Antibody substitutions at an acyl carrier protein interface

The target was a bacterial acyl carrier protein: MTKEEVLGKVVEILKKYSKADVAEDAIKMETTILDDLKVNSARLVDIVLDFEDTFDIEVEDDDADKVRTVGDGVELILAKI

The starting antibody Fv, numbered sequentially along each of VH and VL, was: VH: QVQLQESGPGLVKPSETLSLTCTVSGFSVSYGFWHWVRQAPGKGLEWLGVIQGGESTLYNTPFTSRLTISVDTSKNQFSLKLSSVTAADTAVYYCARDGPVIAFHWGQGTLVTVSS VL: EIVLTQSPDFQSVTPKEKVTITCRASQSVENYLHWYQQKPDQSPKLLIKHASELVSGIPSRFSGSGSGTDFTLTINSLEAEDAATYYCQQNNDWPVTFGQGTKLEIK

In silico complex, binder last:
Amino acid sequence: MTKEEVLGKVVEILKKYSKADVAEDAIKMETTILDDLKVNSARLVDIVLDFEDTFDIEVEDDDADKVRTVGDGVELILAKI
Amino acid sequence: QVQLQESGPGLVKPSETLSLTCTVSGFSVSYGFWHWVRQAPGKGLEWLGVIQGGESTLYNTPFTSRLTISVDTSKNQFSLKLSSVTAADTAVYYCARDGPVIAFHWGQGTLVTVSS
Amino acid sequence: EIVLTQSPDFQSVTPKEKVTITCRASQSVENYLHWYQQKPDQSPKLLIKHASELVSGIPSRFSGSGSGTDFTLTINSLEAEDAATYYCQQNNDWPVTFGQGTKLEIK
Repeated sequence: MTKEEVLGKVVEILKKYSKADVAEDAIKMETTILDDLKVNSARLVDIVLDFEDTFDIEVEDDDADKVRTVGDGVELILAKI
Repeated sequence: QVQLQESGPGLVKPSETLSLTCTVSGFSVSYGFWHWVRQAPGKGLEWLGVIQGGESTLYNTPFTSRLTISVDTSKNQFSLKLSSVTAADTAVYYCARDGPVIAFHWGQGTLVTVSS
Repeated sequence: EIVLTQSPDFQSVTPKEKVTITCRASQSVENYLHWYQQKPDQSPKLLIKHASELVSGIPSRFSGSGSGTDFTLTINSLEAEDAATYYCQQNNDWPVTFGQGTKLEIK
């Protein structure tokens, strides 16, 4: 999968858990999980499960804690596929 | 195992700034979500705000003008500054972490009294 | 802001009895509702996460149920050590909010 294809699926997943009113095309690699998307840590478990299912990968708990931006999520996935 | 310990002055004068530090061990303050919560004597729990990754912050609405939460990665600490305090800010202050697998993991709490 | 309303505010109970505490949210919090026990001069202690998941090390007499807006903490066969104040907490939406607390005392 290309980086752009991974980004598209990551954005789709993160929007399911975002409490912010943000257009999908406004979400960039530097977009923050907390401040921009208003996602809290309790939802990170659900996000990780969706990443694992969507990309057929396994994500460590410590890796999930390091995801601060959309870009961090994309790079995590690219390292595992 | 993550451990959190609050420290700072137990007495603060009205109109001054309340300043507390939470020392974190067992996990890097650079990752995850780090919260401040307080409890006035005999009252319930009040969430003050959160910082993620040392940069992103959200503050509870009543505190947006007075509250600053920051991180010192070299000491593995995060801090609270609450300006212009009054007697109403007298409380036990807790630092806390939440993560993907737990809700809040709490520090021990520290009482701060605002008095002349 | 999501308001959590607990009932009752206070209950005096006899050991071995079943105790039920409710938490009602002003809007859906899905299952992002957690229960804490707080004893005097102590920090809160997590009992139940995600409405119904018992935390490791917590006695099985504690259980949680509900989803959306109506949640229940149940203590089956109350022990003397369960005298404490209980709080529900939601993290579905920012800001994080807590219920006003339910104080249990032993008769």

All structures and binding effects described here were predicted by computation, and none was measured in a laboratory.

The first step was VH p.Ser56Lys in CDR-H2, where the serine rested against target Leu34. The predicted effect was strongly negative, and the starting design was retained. The variant could not be placed on the target with confidence, so its contacts were unknown. A long, charged side chain may have been hard to accommodate so close to a hydrophobic leucine.

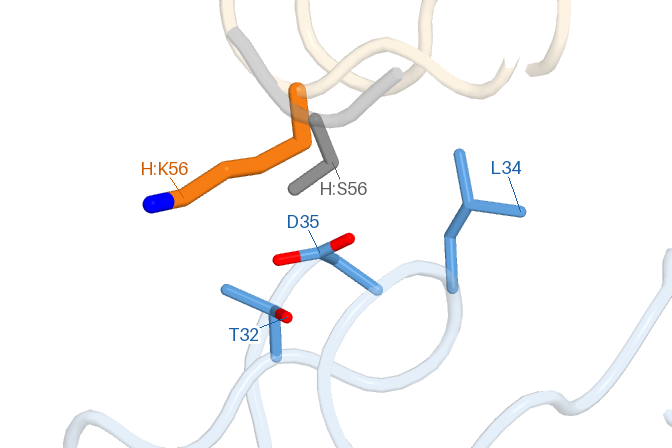
VH p.Ser56Lys is shown with the old side chain in gray, the new one in orange, and target Thr32, Leu34 and Asp35 in blue. These views use one predicted model apiece and draw its polar contacts as dashes; a bond that most other predictions lack is treated as absent in the text.

Next came VH p.Glu55Tyr, replacing a CDR-H2 glutamate that formed a salt bridge with target Arg68. The predicted effect was neutral, so the substitution was not kept. Tyrosine lay against the same arginine, while VH Pro100 and Val101 gained packing with target Ala64 and Asp61, respectively. Packing apparently made up for the lost charge pair.

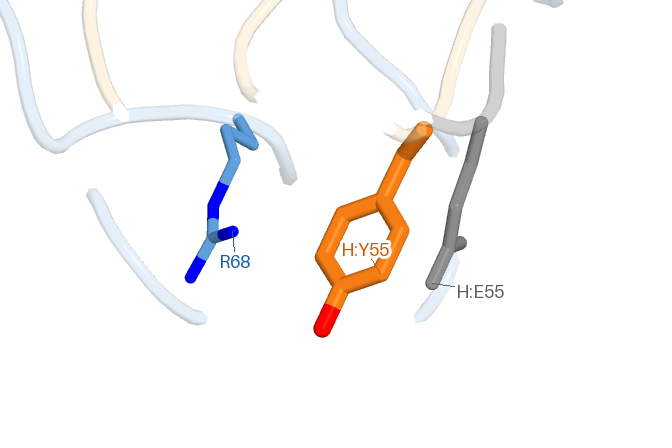
VH p.Glu55Tyr is shown beside target Arg68.

In CDR-L3, VL p.Asn91Ser shortened a residue whose backbone hydrogen-bonded to target Asn40. Predicted binding was essentially unchanged, and asparagine stayed. Serine made the same bond, which probably explained the tolerance, since a main-chain interaction can survive a change of side chain.

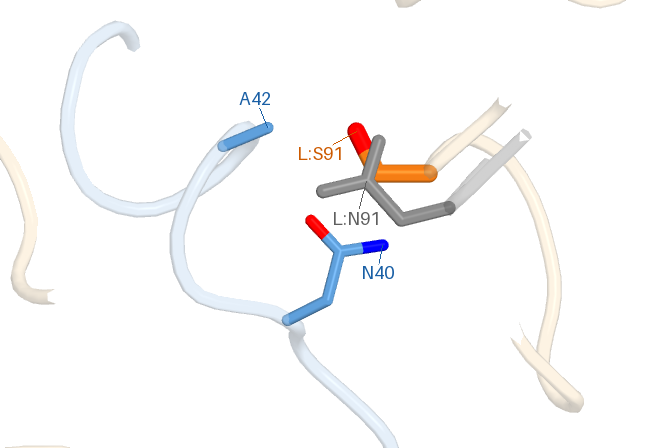
VL p.Asn91Ser is shown with target Asn40 and Ala42.

VH p.Gly99Asn added a side chain in CDR-H3, where glycine only grazed target Ser41. With a neutral predicted effect, it was set aside. The asparagine merely brushed target Asp65, suggesting that its amide found room but no useful partner.

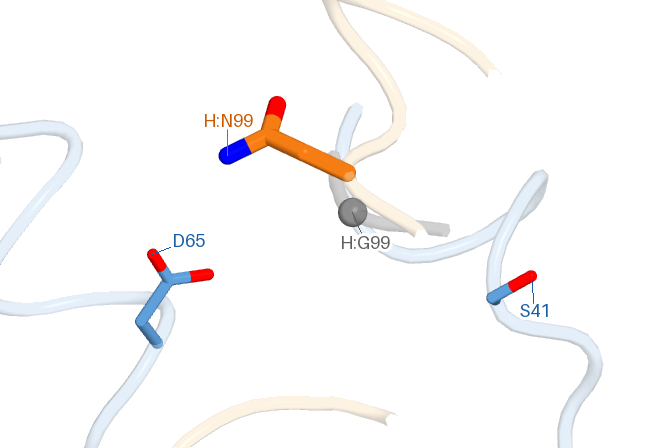
VH p.Gly99Asn is shown with target Ser41 and Asp65.

The following step, VH p.Tyr31Val, removed a CDR-H1 ring that lay against target Asp65 and Lys66. The predicted effect was neutral, and tyrosine remained. Valine still reached both residues, although VH Phe27 lost contact with target Asp65 and VL Asn91 lost its backbone bond to target Asn40. A smaller hydrophobic group seemed sufficient here.

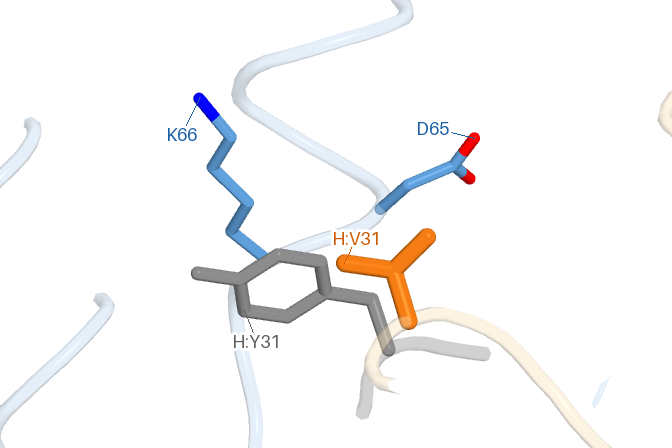
VH p.Tyr31Val is shown beside target Asp65 and Lys66.

VH p.Pro100Arg changed a CDR-H3 proline that sat against target Leu44 and Asp65. The prediction hardly moved, leaving proline in place. Arginine reached target Val48 and Asp61, forming a salt bridge with the latter. These new interactions plausibly compensated for those the proline had supplied.

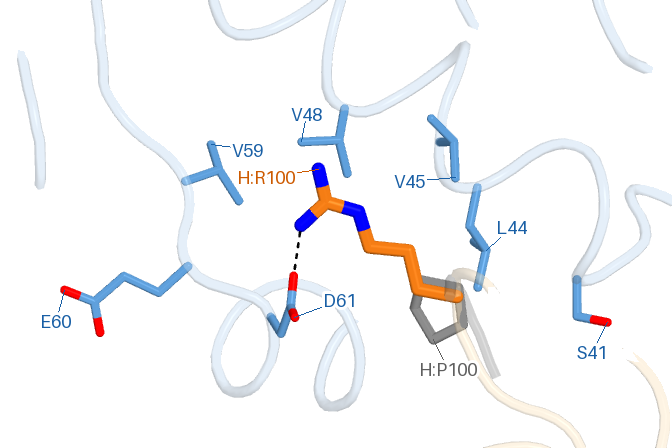
VH p.Pro100Arg is shown among target residues including Leu44, Val48 and Asp61.

Back in CDR-H1, VH p.Phe33Val replaced a ring that contacted target Leu34, Ser41 and Leu44. The predicted effect was negative, and the substitution was dropped. No reliable arrangement of the complex emerged, so contacts could not explain the result. One possibility was that valine, although hydrophobic, was too short to cover the patch around the target's leucines.

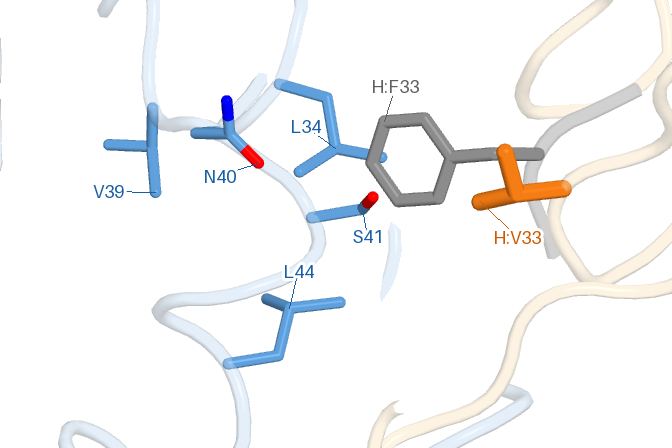
VH p.Phe33Val is shown among target residues including Leu34, Ser41 and Leu44.

VH p.Arg97Gln took the charge from a CDR-H3 residue that formed a salt bridge with target Asp65. Its predicted effect was neutral, and arginine was retained. Glutamine made no persistent contact with the target, while VL Asn91 gained packing against target Ala42. The bridge may have contributed little overall, as often happens when charged groups must give up water to pair.

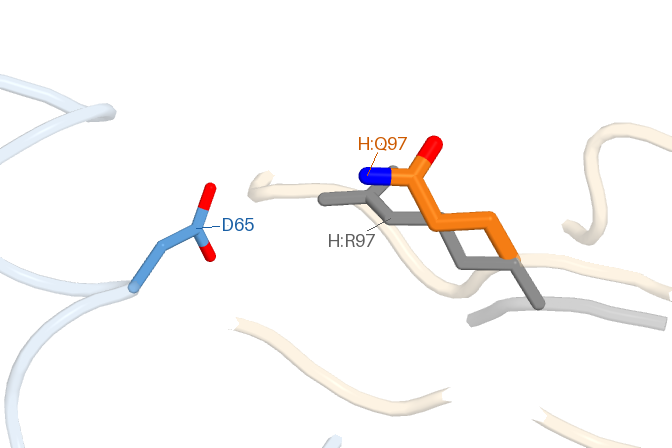
VH p.Arg97Gln is shown with target Asp65.

VH p.Gly99Glu revisited the CDR-H3 glycine that lightly touched target Ser41. Predicted binding stayed about level, so the starting sequence was still the best design so far. Glutamate found no stable partner on the target. Together with the asparagine variant, this suggested that the position could accept a side chain without gaining much from it.

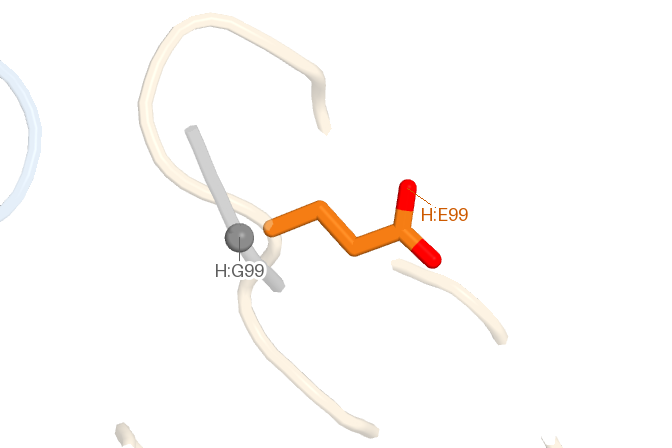
VH p.Gly99Glu is shown with the old binder overlaid on the new pose and no target residue near enough to draw.

Further along CDR-H3, VH p.Val101Gly removed a side chain that made only glancing contact with target Val45 and Asp61. The predicted effect was positive, and this variant became the best design so far. Glycine just skimmed target Val45, so the contacts offered no clear explanation. Less bulk or greater backbone freedom might have let the loop settle more comfortably.

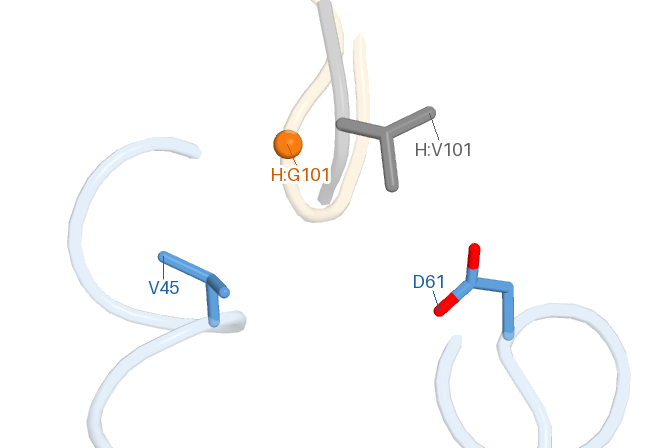
VH p.Val101Gly is shown with target Val45 and Asp61.

On that background, VH p.Glu55Val replaced the CDR-H2 glutamate that paired with target Arg68. The substitution had a positive predicted effect and was carried forward. Valine packed against the arginine, which also gained contact with VH Tyr31 and a hydrogen bond to the backbone of VH Ser30. Nearby, VH Ser56 met target Thr32. Tyrosine had also packed against the arginine without a predicted benefit, so the compact valine may have helped by letting its neighbors approach, although the two were tried on different backgrounds.

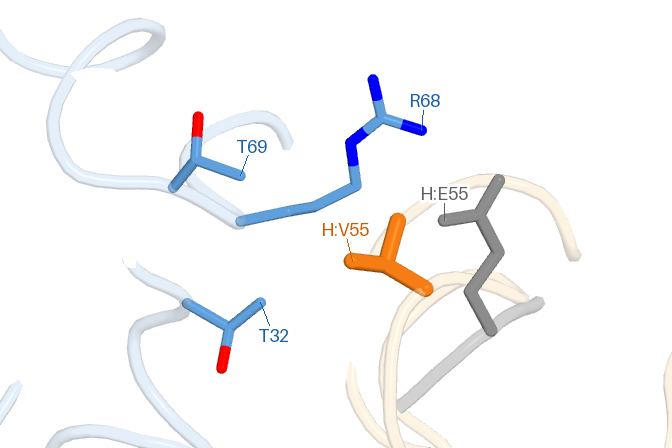
VH p.Glu55Val is shown with target Thr32, Arg68 and Thr69.

VH p.Phe33His exchanged one CDR-H1 ring for another, at a point when the phenylalanine lay against target Ser41 and Leu44. The predicted effect was negative, and phenylalanine stayed. Histidine kept the contact with Ser41 but not with Leu44. VH Ser30 also lost its bond to target Arg68, while VL Asn91 gained contact with target Ala42. Read alongside the valine variant at this position, the result suggested a need for both size and hydrophobicity.

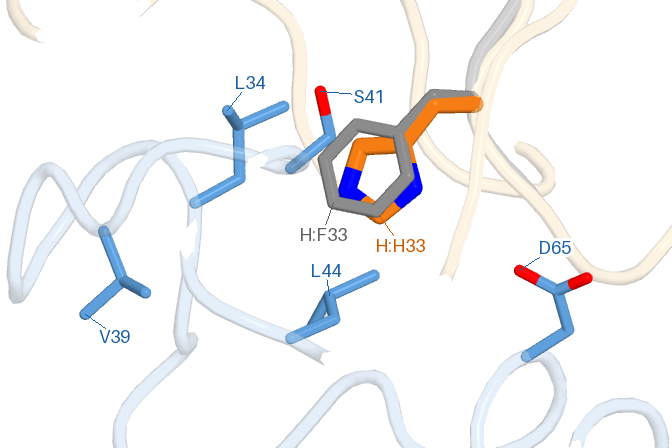
VH p.Phe33His is shown among target residues including Leu34, Ser41 and Leu44.

The next step was VH p.Pro100Gly, at the CDR-H3 proline now resting on target Leu44 and Ala64. A large negative effect was predicted, and the substitution was discarded. Glycine scarcely reached target Ser41 and Val45. Although VH Gly101 gained a main-chain bond with target Ser41, VH Ser30 lost its bond to target Arg68 and VL Trp94 lost packing against target Lys38. Because arginine had been tolerated, missing side-chain contact was a likelier cause than a strict need for proline. The resulting run of glycines at VH 99 to 101 may also have made the loop too flexible.

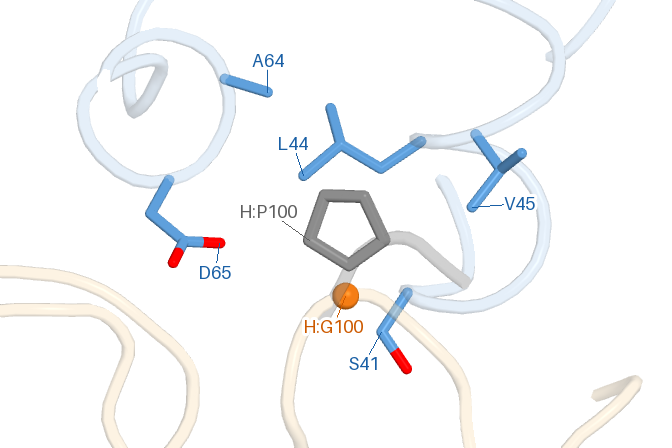
VH p.Pro100Gly is shown among target residues including Ser41, Leu44, Val45 and Ala64.

In CDR-L1, VL p.Tyr32Trp enlarged a residue that contacted target Ala42 and hydrogen-bonded to target Asp46. The predicted effect was strongly positive, making this the best design so far. Tryptophan gave up the hydrogen bond but covered target Val45 as well as Ala42. In addition, the backbone of VL Asn92 bonded to target Arg43, and VL Trp94 reached target Val39. The broader ring probably suited the nonpolar patch formed by the target's Ala42 and Val45, about one helical turn apart.

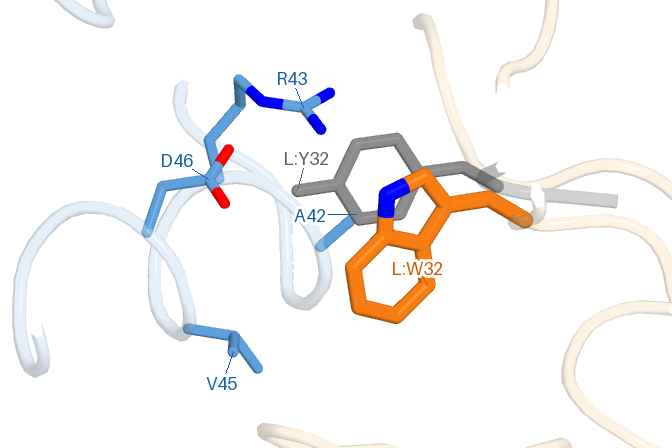
VL p.Tyr32Trp is shown with target Ala42, Arg43, Val45 and Asp46.

VH p.Ser56Gly removed the CDR-H2 side chain that by then lay against target Thr32 and Asp35. The predicted effect was neutral, so serine was kept. Glycine made only faint contact with target Leu34 and Asp35, and VH Leu58 lost its packing against target Lys38. Given the earlier lysine result, being small seemed to matter more here than having a hydroxyl group.

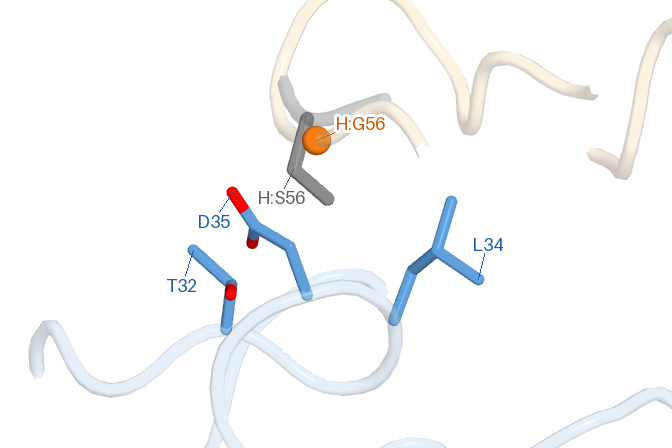
VH p.Ser56Gly is shown with target Thr32, Leu34 and Asp35.

VH p.Phe27Trp enlarged a CDR-H1 ring that touched target Asp65. Predicted binding was about the same, and the substitution was not adopted. Tryptophan contacted target Asp62, Asp65 and Lys66 and hydrogen-bonded to Asp65. Elsewhere, VH Gln52 bonded to the backbone of target Leu34, VH Pro100 gained packing against target Asp65 as VH Tyr31 lost it, and VH Leu58 no longer rested on target Lys38. Gains and losses may have cancelled, leaving no net benefit from the wider reach.

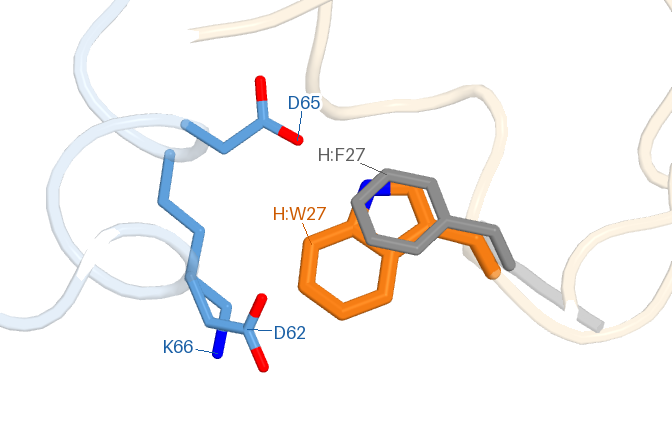
VH p.Phe27Trp is shown with target Asp62, Asp65 and Lys66.

The best design overall combined VH p.Glu55Val + VH p.Val101Gly + VL p.Tyr32Trp. Relative to the start, the predicted effect was strongly positive, and the interface was modelled with confidence.

Its sequence was: VH: QVQLQESGPGLVKPSETLSLTCTVSGFSVSYGFWHWVRQAPGKGLEWLGVIQGGVSTLYNTPFTSRLTISVDTSKNQFSLKLSSVTAADTAVYYCARDGPGIAFHWGQGTLVTVSS VL: EIVLTQSPDFQSVTPKEKVTITCRASQSVENWLHWYQQKPDQSPKLLIKHASELVSGIPSRFSGSGSGTDFTLTINSLEAEDAATYYCQQNNDWPVTFGQGTKLEIK

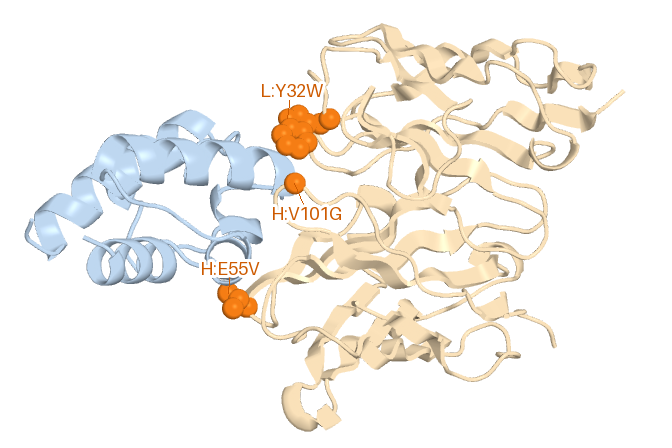
The final complex is shown with the target in pale blue, the binder in pale orange, and side chains that differ from the start as orange spheres.

For this target, the predictions favored hydrophobic packing on the helix spanning its Ser41 to Val45. That meant a broad aromatic ring at VL 32 over target Ala42 and Val45, a large nonpolar ring at VH 33 against target Ser41 and Leu44, and a side chain able to reach the target at VH 100. They also favored compact valine at VH 55 beside target Arg68, a small residue at VH 56 and glycine at VH 101.

Around these positions, the modelled interface retained VL Trp94 against target Leu34 and Lys38 to Asn40, hydrogen bonds from VH Gln52 and Asp98, and salt bridges from VL Glu30 and Asp93 to target Arg43 and Lys19, though none of these binder residues was varied. The salt bridges that were tested appeared replaceable. The predictions argued against lysine at VH 56, a smaller or more polar residue at VH 33, and glycine at VH 100, at least when flanked by other glycines.